Mutations in a minibinder against the exodeoxyribonuclease 7 small subunit

Target, exodeoxyribonuclease 7 small subunit: MGKTKEDISFEEAMKQLEEMVDSLESGALGLEESLEAFEKGMSLVRVCQKKLEDAETKIAQLIETKEGRLVTESFRIGDES

Starting binder, 83 residues: MKKAEKLEEEIKVFRPILNAAREFQEELRKIRRKGGSPGEIAPLLRPAVIALKIALRIMKVLQRLITLLEEEEEEEEEEEEEE

The site runs along the target's helices, where nonpolar residues such as Met14, Phe38, Met42 and Leu52 lie among charged and polar ones. All structures and binding outcomes here come from computation, and none has been measured. Each candidate mutates the parent, the best binder so far, and is compared with it. The first parent has no reliably modelled position on the target.

1. p.Lys60Ser is predicted to diminish binding. It replaces a long, positive side chain in the binder's second helix with a small polar one. Neither version docks reliably, so no contact accounts for the difference, and the parent stays.

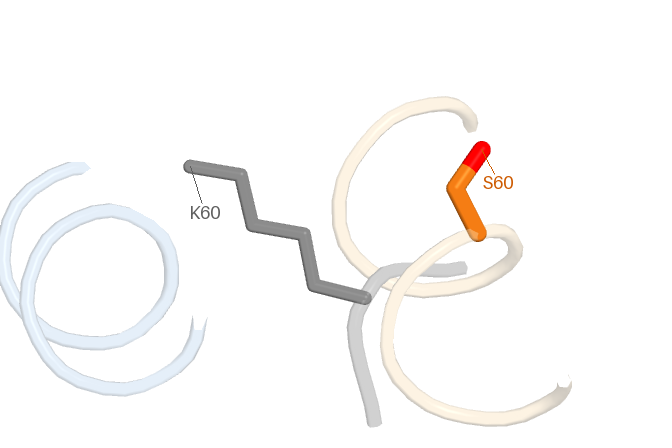
The p.Lys60Ser site, with the parent overlaid on the candidate's pose and no target residue near enough to draw; close-ups show old side chains in gray, new ones in orange and target residues in blue. Only one of the repeated predictions is pictured each time, with dashes for its possible hydrogen bonds; some don't hold up in repeat predictions, and the text doesn't count them.

2. With p.Leu45Lys, the candidate is predicted to bind worse. A nonpolar position in the second helix becomes charged, which would be costly if it were buried. Both poses are too uncertain to test that idea, and the binder keeps Leu45.

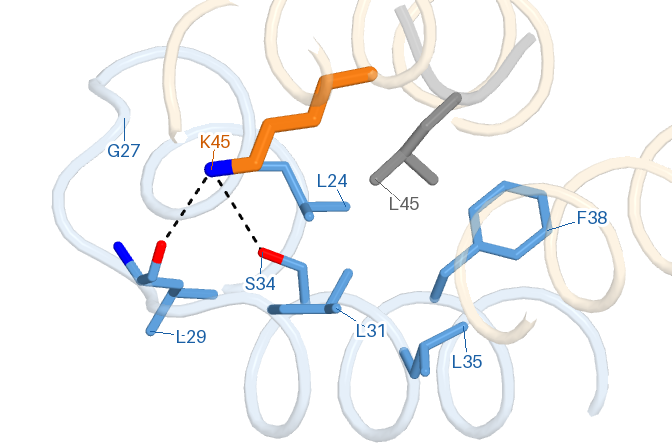
p.Leu45Lys with target Leu24, Leu31, Leu35 and Phe38 among the residues drawn.

3. p.Glu8Asp, p.Ala21Tyr and p.Leu52Gly together are predicted to diminish binding. They shorten an acid and add a bulky ring in the first helix, and remove a side chain from the second. Glycine tends to destabilize helices, but without a dependable pose the cause stays open. None is kept.

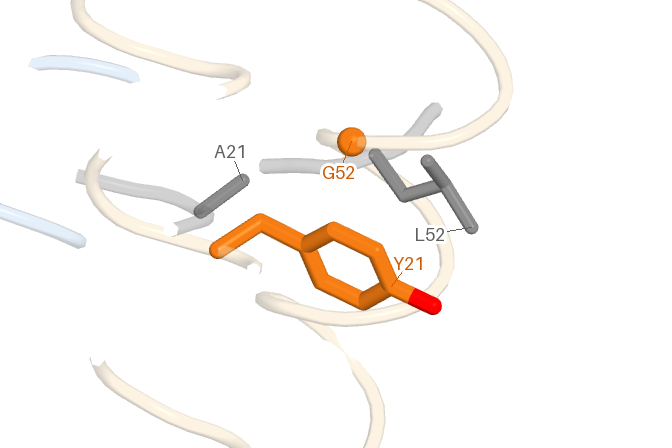
p.Leu52Gly and p.Ala21Tyr, with the parent overlaid on the candidate's pose and no target residue in range.

4. p.Arg22Glu is predicted to boost binding. The binder now takes up a defined position, with Glu22 in its first helix resting against target Met42 and Arg46 and forming a salt bridge to the latter. The original arginine would probably have been repelled by that positive charge. This candidate becomes the parent.

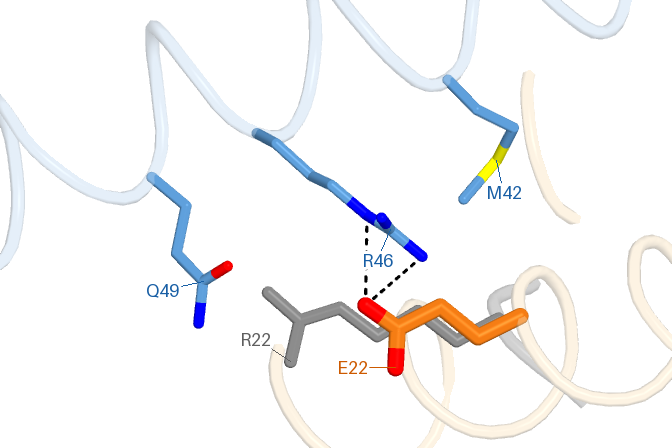
p.Arg22Glu beside target Met42, Arg46 and Gln49.

5. The combination of p.Gln25Asn, p.Ala48Leu and p.Glu73Tyr is predicted to bind far worse, and the defined pose is lost. In the parent, binder Gln25 lies against target Phe38, Glu39 and Met42 and hydrogen-bonds to Glu39 and Arg46. Binder Ala48 also meets target Phe38, while binder Glu73 touches target Leu62. Asparagine may be too short for those hydrogen bonds, or leucine may crowd the ring, but the effects cannot be separated. The parent stays.

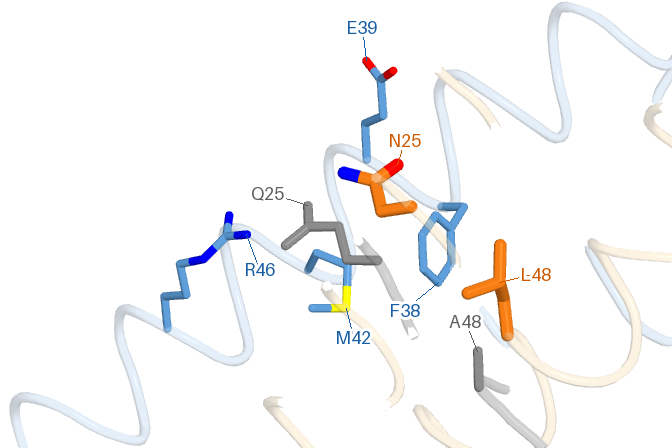
p.Gln25Asn and p.Ala48Leu with target Phe38, Glu39, Met42 and Arg46.

6. p.Leu62Arg is predicted to boost binding greatly. The leucine, in the second helix, touched only target Leu52. Arginine keeps that contact and adds a hydrogen bond to target Gln49 and a salt bridge to target Glu56. Its nonpolar stem and charged tip appear well matched to this border between greasy and polar surface. Nearby, binder Met59 gains target Leu52, and binder Leu7 and Ile66 gain target Glu56, while binder Leu7 and Leu18 lose target Ile59 and Gln49, respectively. The mutation is carried forward.

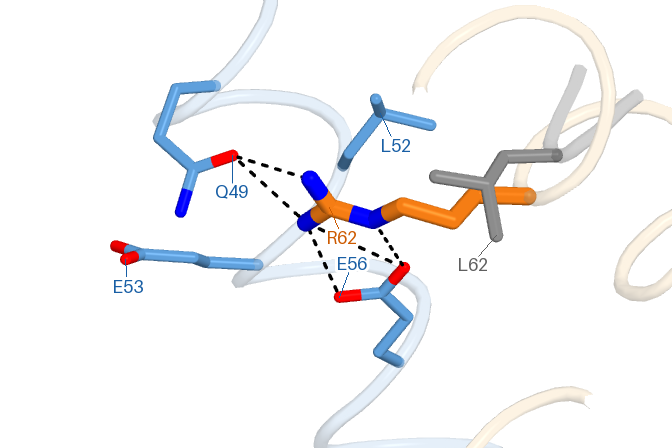
p.Leu62Arg among target Gln49, Leu52, Glu53 and Glu56.

7. p.Glu77Ile leaves predicted binding about the same. Neither side chain holds a lasting contact with the target from this spot in the binder's acidic tail, which probably explains the indifference. Binder Glu76 picks up a contact with target Lys66, without evident benefit. The parent stays.

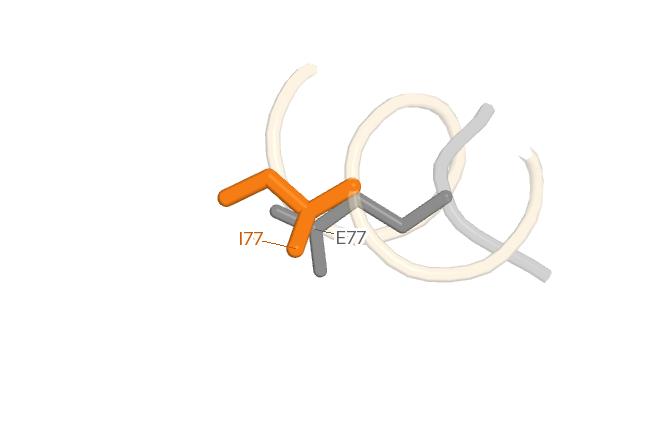
p.Glu77Ile, with no target residue near enough to draw.

8. Combining p.Leu18Glu, p.Gln25Val and p.Arg29Gln is predicted to diminish binding sharply, leaving no reliable pose. All three sit in the first helix. Binder Leu18 only grazes target Met42 and Val45, but binder Gln25 hydrogen-bonds to target Glu39 and binder Arg29 forms a salt bridge with it, despite lying near positive target Arg46. Valine cannot make that hydrogen bond, and glutamine has no charge. Weakening both links to Glu39 is a plausible cause, though a new acid near nonpolar surface may contribute. The set is dropped.

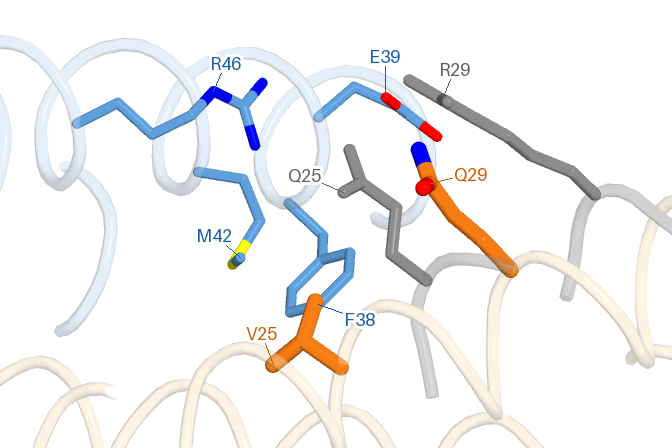
p.Gln25Val and p.Arg29Gln, overlaid on the parent's pose, with target Phe38, Glu39, Met42 and Arg46.

9. With p.Glu70Ile, predicted binding is essentially unchanged. The glutamate, late in the second helix, rests on target Ile59, whereas isoleucine only brushes it. A more hydrophobic side chain seems to offer little unless it reaches its partner well. The binder keeps Glu70.

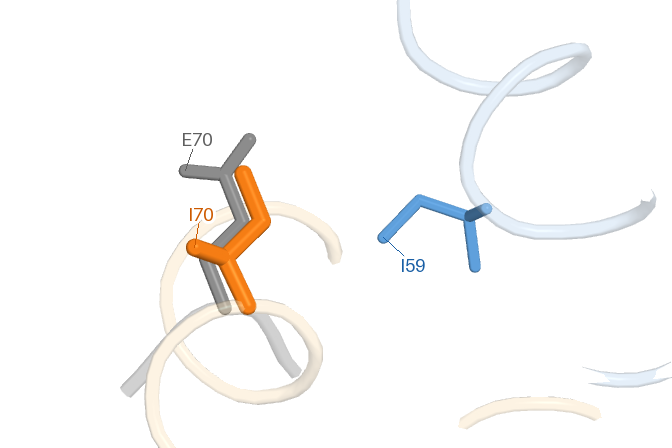
p.Glu70Ile next to target Ile59.

10. The candidate carrying p.Gln63Asn, p.Leu69Ile and p.Glu73Leu is predicted to bind better. Binder positions 63 and 69 keep their contacts with target Phe10 and Ile59, respectively. Position 73 trades a salt bridge to target Lys66 for packing against target Leu62 and Ile63, and binder Glu80 takes over the bridge. Covering that nonpolar patch is a plausible source of the gain, although no mutation is tested alone. All three enter the parent.

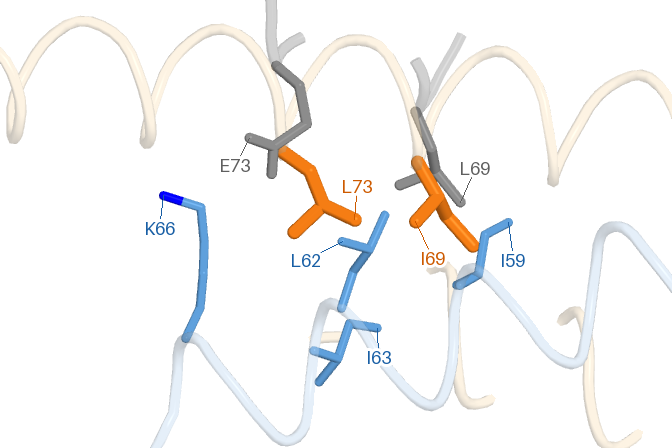
p.Glu73Leu and p.Leu69Ile with target Ile59, Leu62, Ile63 and Lys66.

11. p.Glu77Ile, now made in the new parent, is predicted to bind about equally well. The glutamate only skims target Lys66, and isoleucine has no persistent partner, so little seems to be at stake. The mutation is not kept.

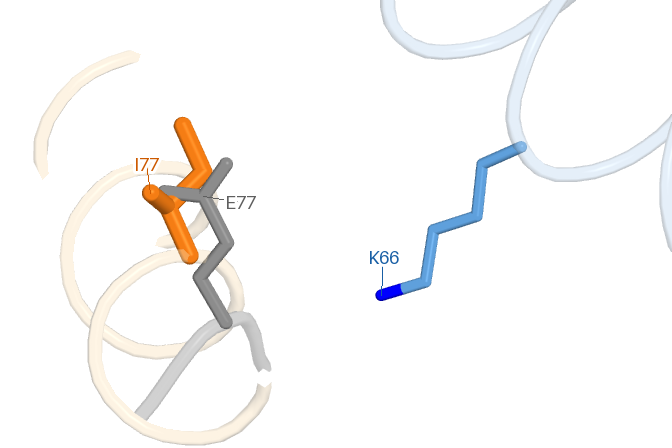
p.Glu77Ile near target Lys66.

12. p.Glu80Gly makes no appreciable difference to predicted binding. It removes the salt bridge to target Lys66, and glycine offers nothing in its place. An ion pair this close to the binder's end is probably exposed and mobile, and so worth little. The parent stays.

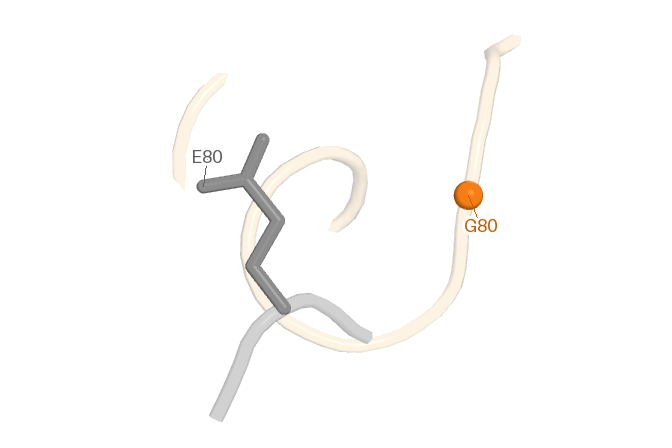
p.Glu80Gly, with the parent overlaid on the candidate's pose and no target residue in range.

13. p.Leu7Tyr is predicted to bind worse. Tyrosine, early in the first helix, keeps leucine's contact with target Glu56 and even adds a hydrogen bond to it, but binder Ile11 loses its contact with that residue. The larger ring may disturb the local fit by more than the bond repays. The binder keeps Leu7.

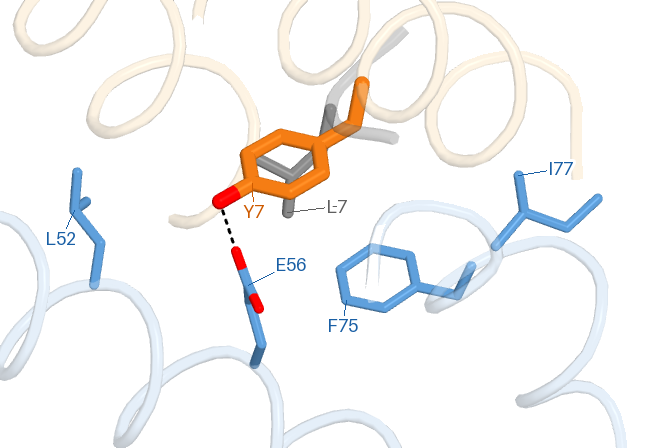
p.Leu7Tyr with target Leu52, Glu56, Phe75 and Ile77.

14. Together, p.Leu45Asn, p.Asn63Met and p.Glu70Val are predicted to diminish binding. Binder Leu45 sits against target Phe38, while its polar replacement merely grazes target Leu24, and binder Leu52 loses target Leu17 and Gly41. Binder Met63 adds target Leu52 to its Phe10 contact, and binder Val70 stays on target Ile59. Binder Val49 and Lys60 also gain target Glu25 and Glu18, respectively. Loosened packing around target Phe38 may outweigh these additions, though no single mutation can be blamed. The parent stays.

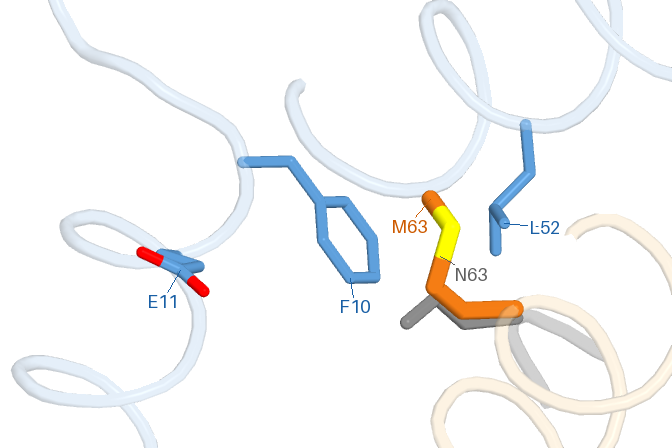
p.Asn63Met with target Phe10, Glu11 and Leu52.

15. For p.Pro38Leu, predicted binding holds about level. At the start of the second helix, proline touches target Leu31, whereas leucine touches target Leu35. Elsewhere, binder Lys60 gains a contact with target Glu18. One nonpolar contact apparently substitutes for another, and the binder keeps Pro38.

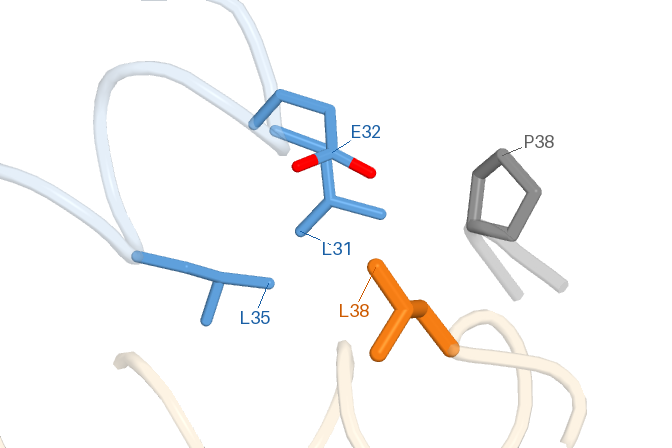
p.Pro38Leu, with the parent overlaid on the candidate's pose, beside target Leu31, Glu32 and Leu35.

16. With p.Arg29Gln, p.Lys53Gly and p.Met59Gln, the candidate is predicted to bind far worse and no longer docks reliably. In the parent, binder Arg29 pairs with target Glu39, and binder Lys53 lies across target Val21 and forms a salt bridge with target Glu25. Binder Met59 nestles among target Met14, Val45, Cys48 and Leu52. The mutations remove two positive charges and put a polar amide into a nonpolar pocket, and any of these could matter. None is kept.

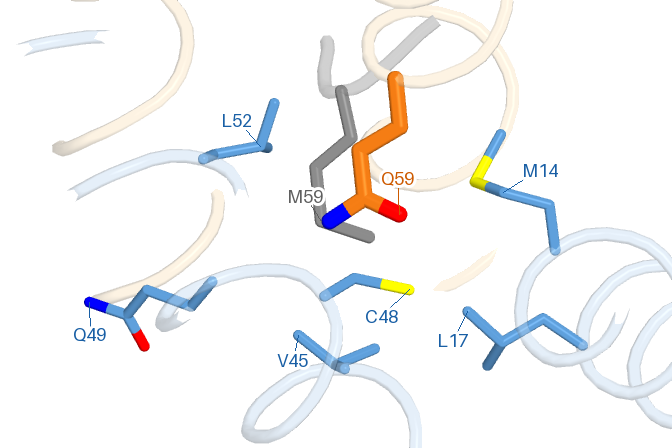
p.Met59Gln among target Met14, Leu17, Val45, Cys48, Gln49 and Leu52.

The best design is candidate 10, which carries p.Arg22Glu, p.Leu62Arg, p.Gln63Asn, p.Leu69Ile and p.Glu73Leu. It is predicted to bind far better than the starting binder, with a confidently modelled interface.

Final binder: MKKAEKLEEEIKVFRPILNAAEEFQEELRKIRRKGGSPGEIAPLLRPAVIALKIALRIMKVRNRLITLIEEELEEEEEEEEEE

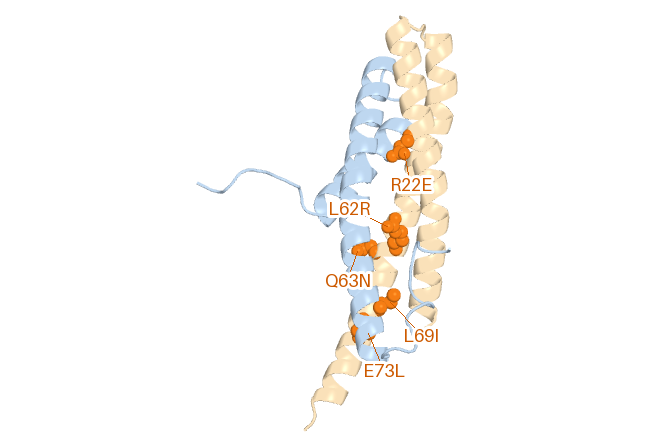
The final complex, with the target in pale blue, the binder in pale orange and side chains that differ from the start as orange spheres.

The predictions favor a long nonpolar contact surface bordered by complementary charges. The clearest preferences, each tested alone, are an acid at binder position 22, facing target Arg46, and arginine at position 62, spanning target Gln49, Leu52 and Glu56.

Other preferences rest on modelled contacts and grouped mutations. The binder's second helix supplies most of the nonpolar surface: Leu45, Ala48 and Leu52 around target Phe38, Met59 in the pocket by target Met14 and Val45, and Leu73 on target Leu62 and Ile63. Along the edges, the predictions favor keeping binder Gln25 and Arg29 for target Glu39, and binder Lys53 for target Glu25.

They disfavor tyrosine at binder position 7, and every candidate that shortens Gln25, neutralizes Arg29, or makes position 45 or 59 polar is predicted to bind worse, though mostly with other mutations present. The changes tested alone at binder positions 38, 70, 77 and 80 make little predicted difference, so extra hydrophobicity or a salt bridge at the fringe seems to count for little.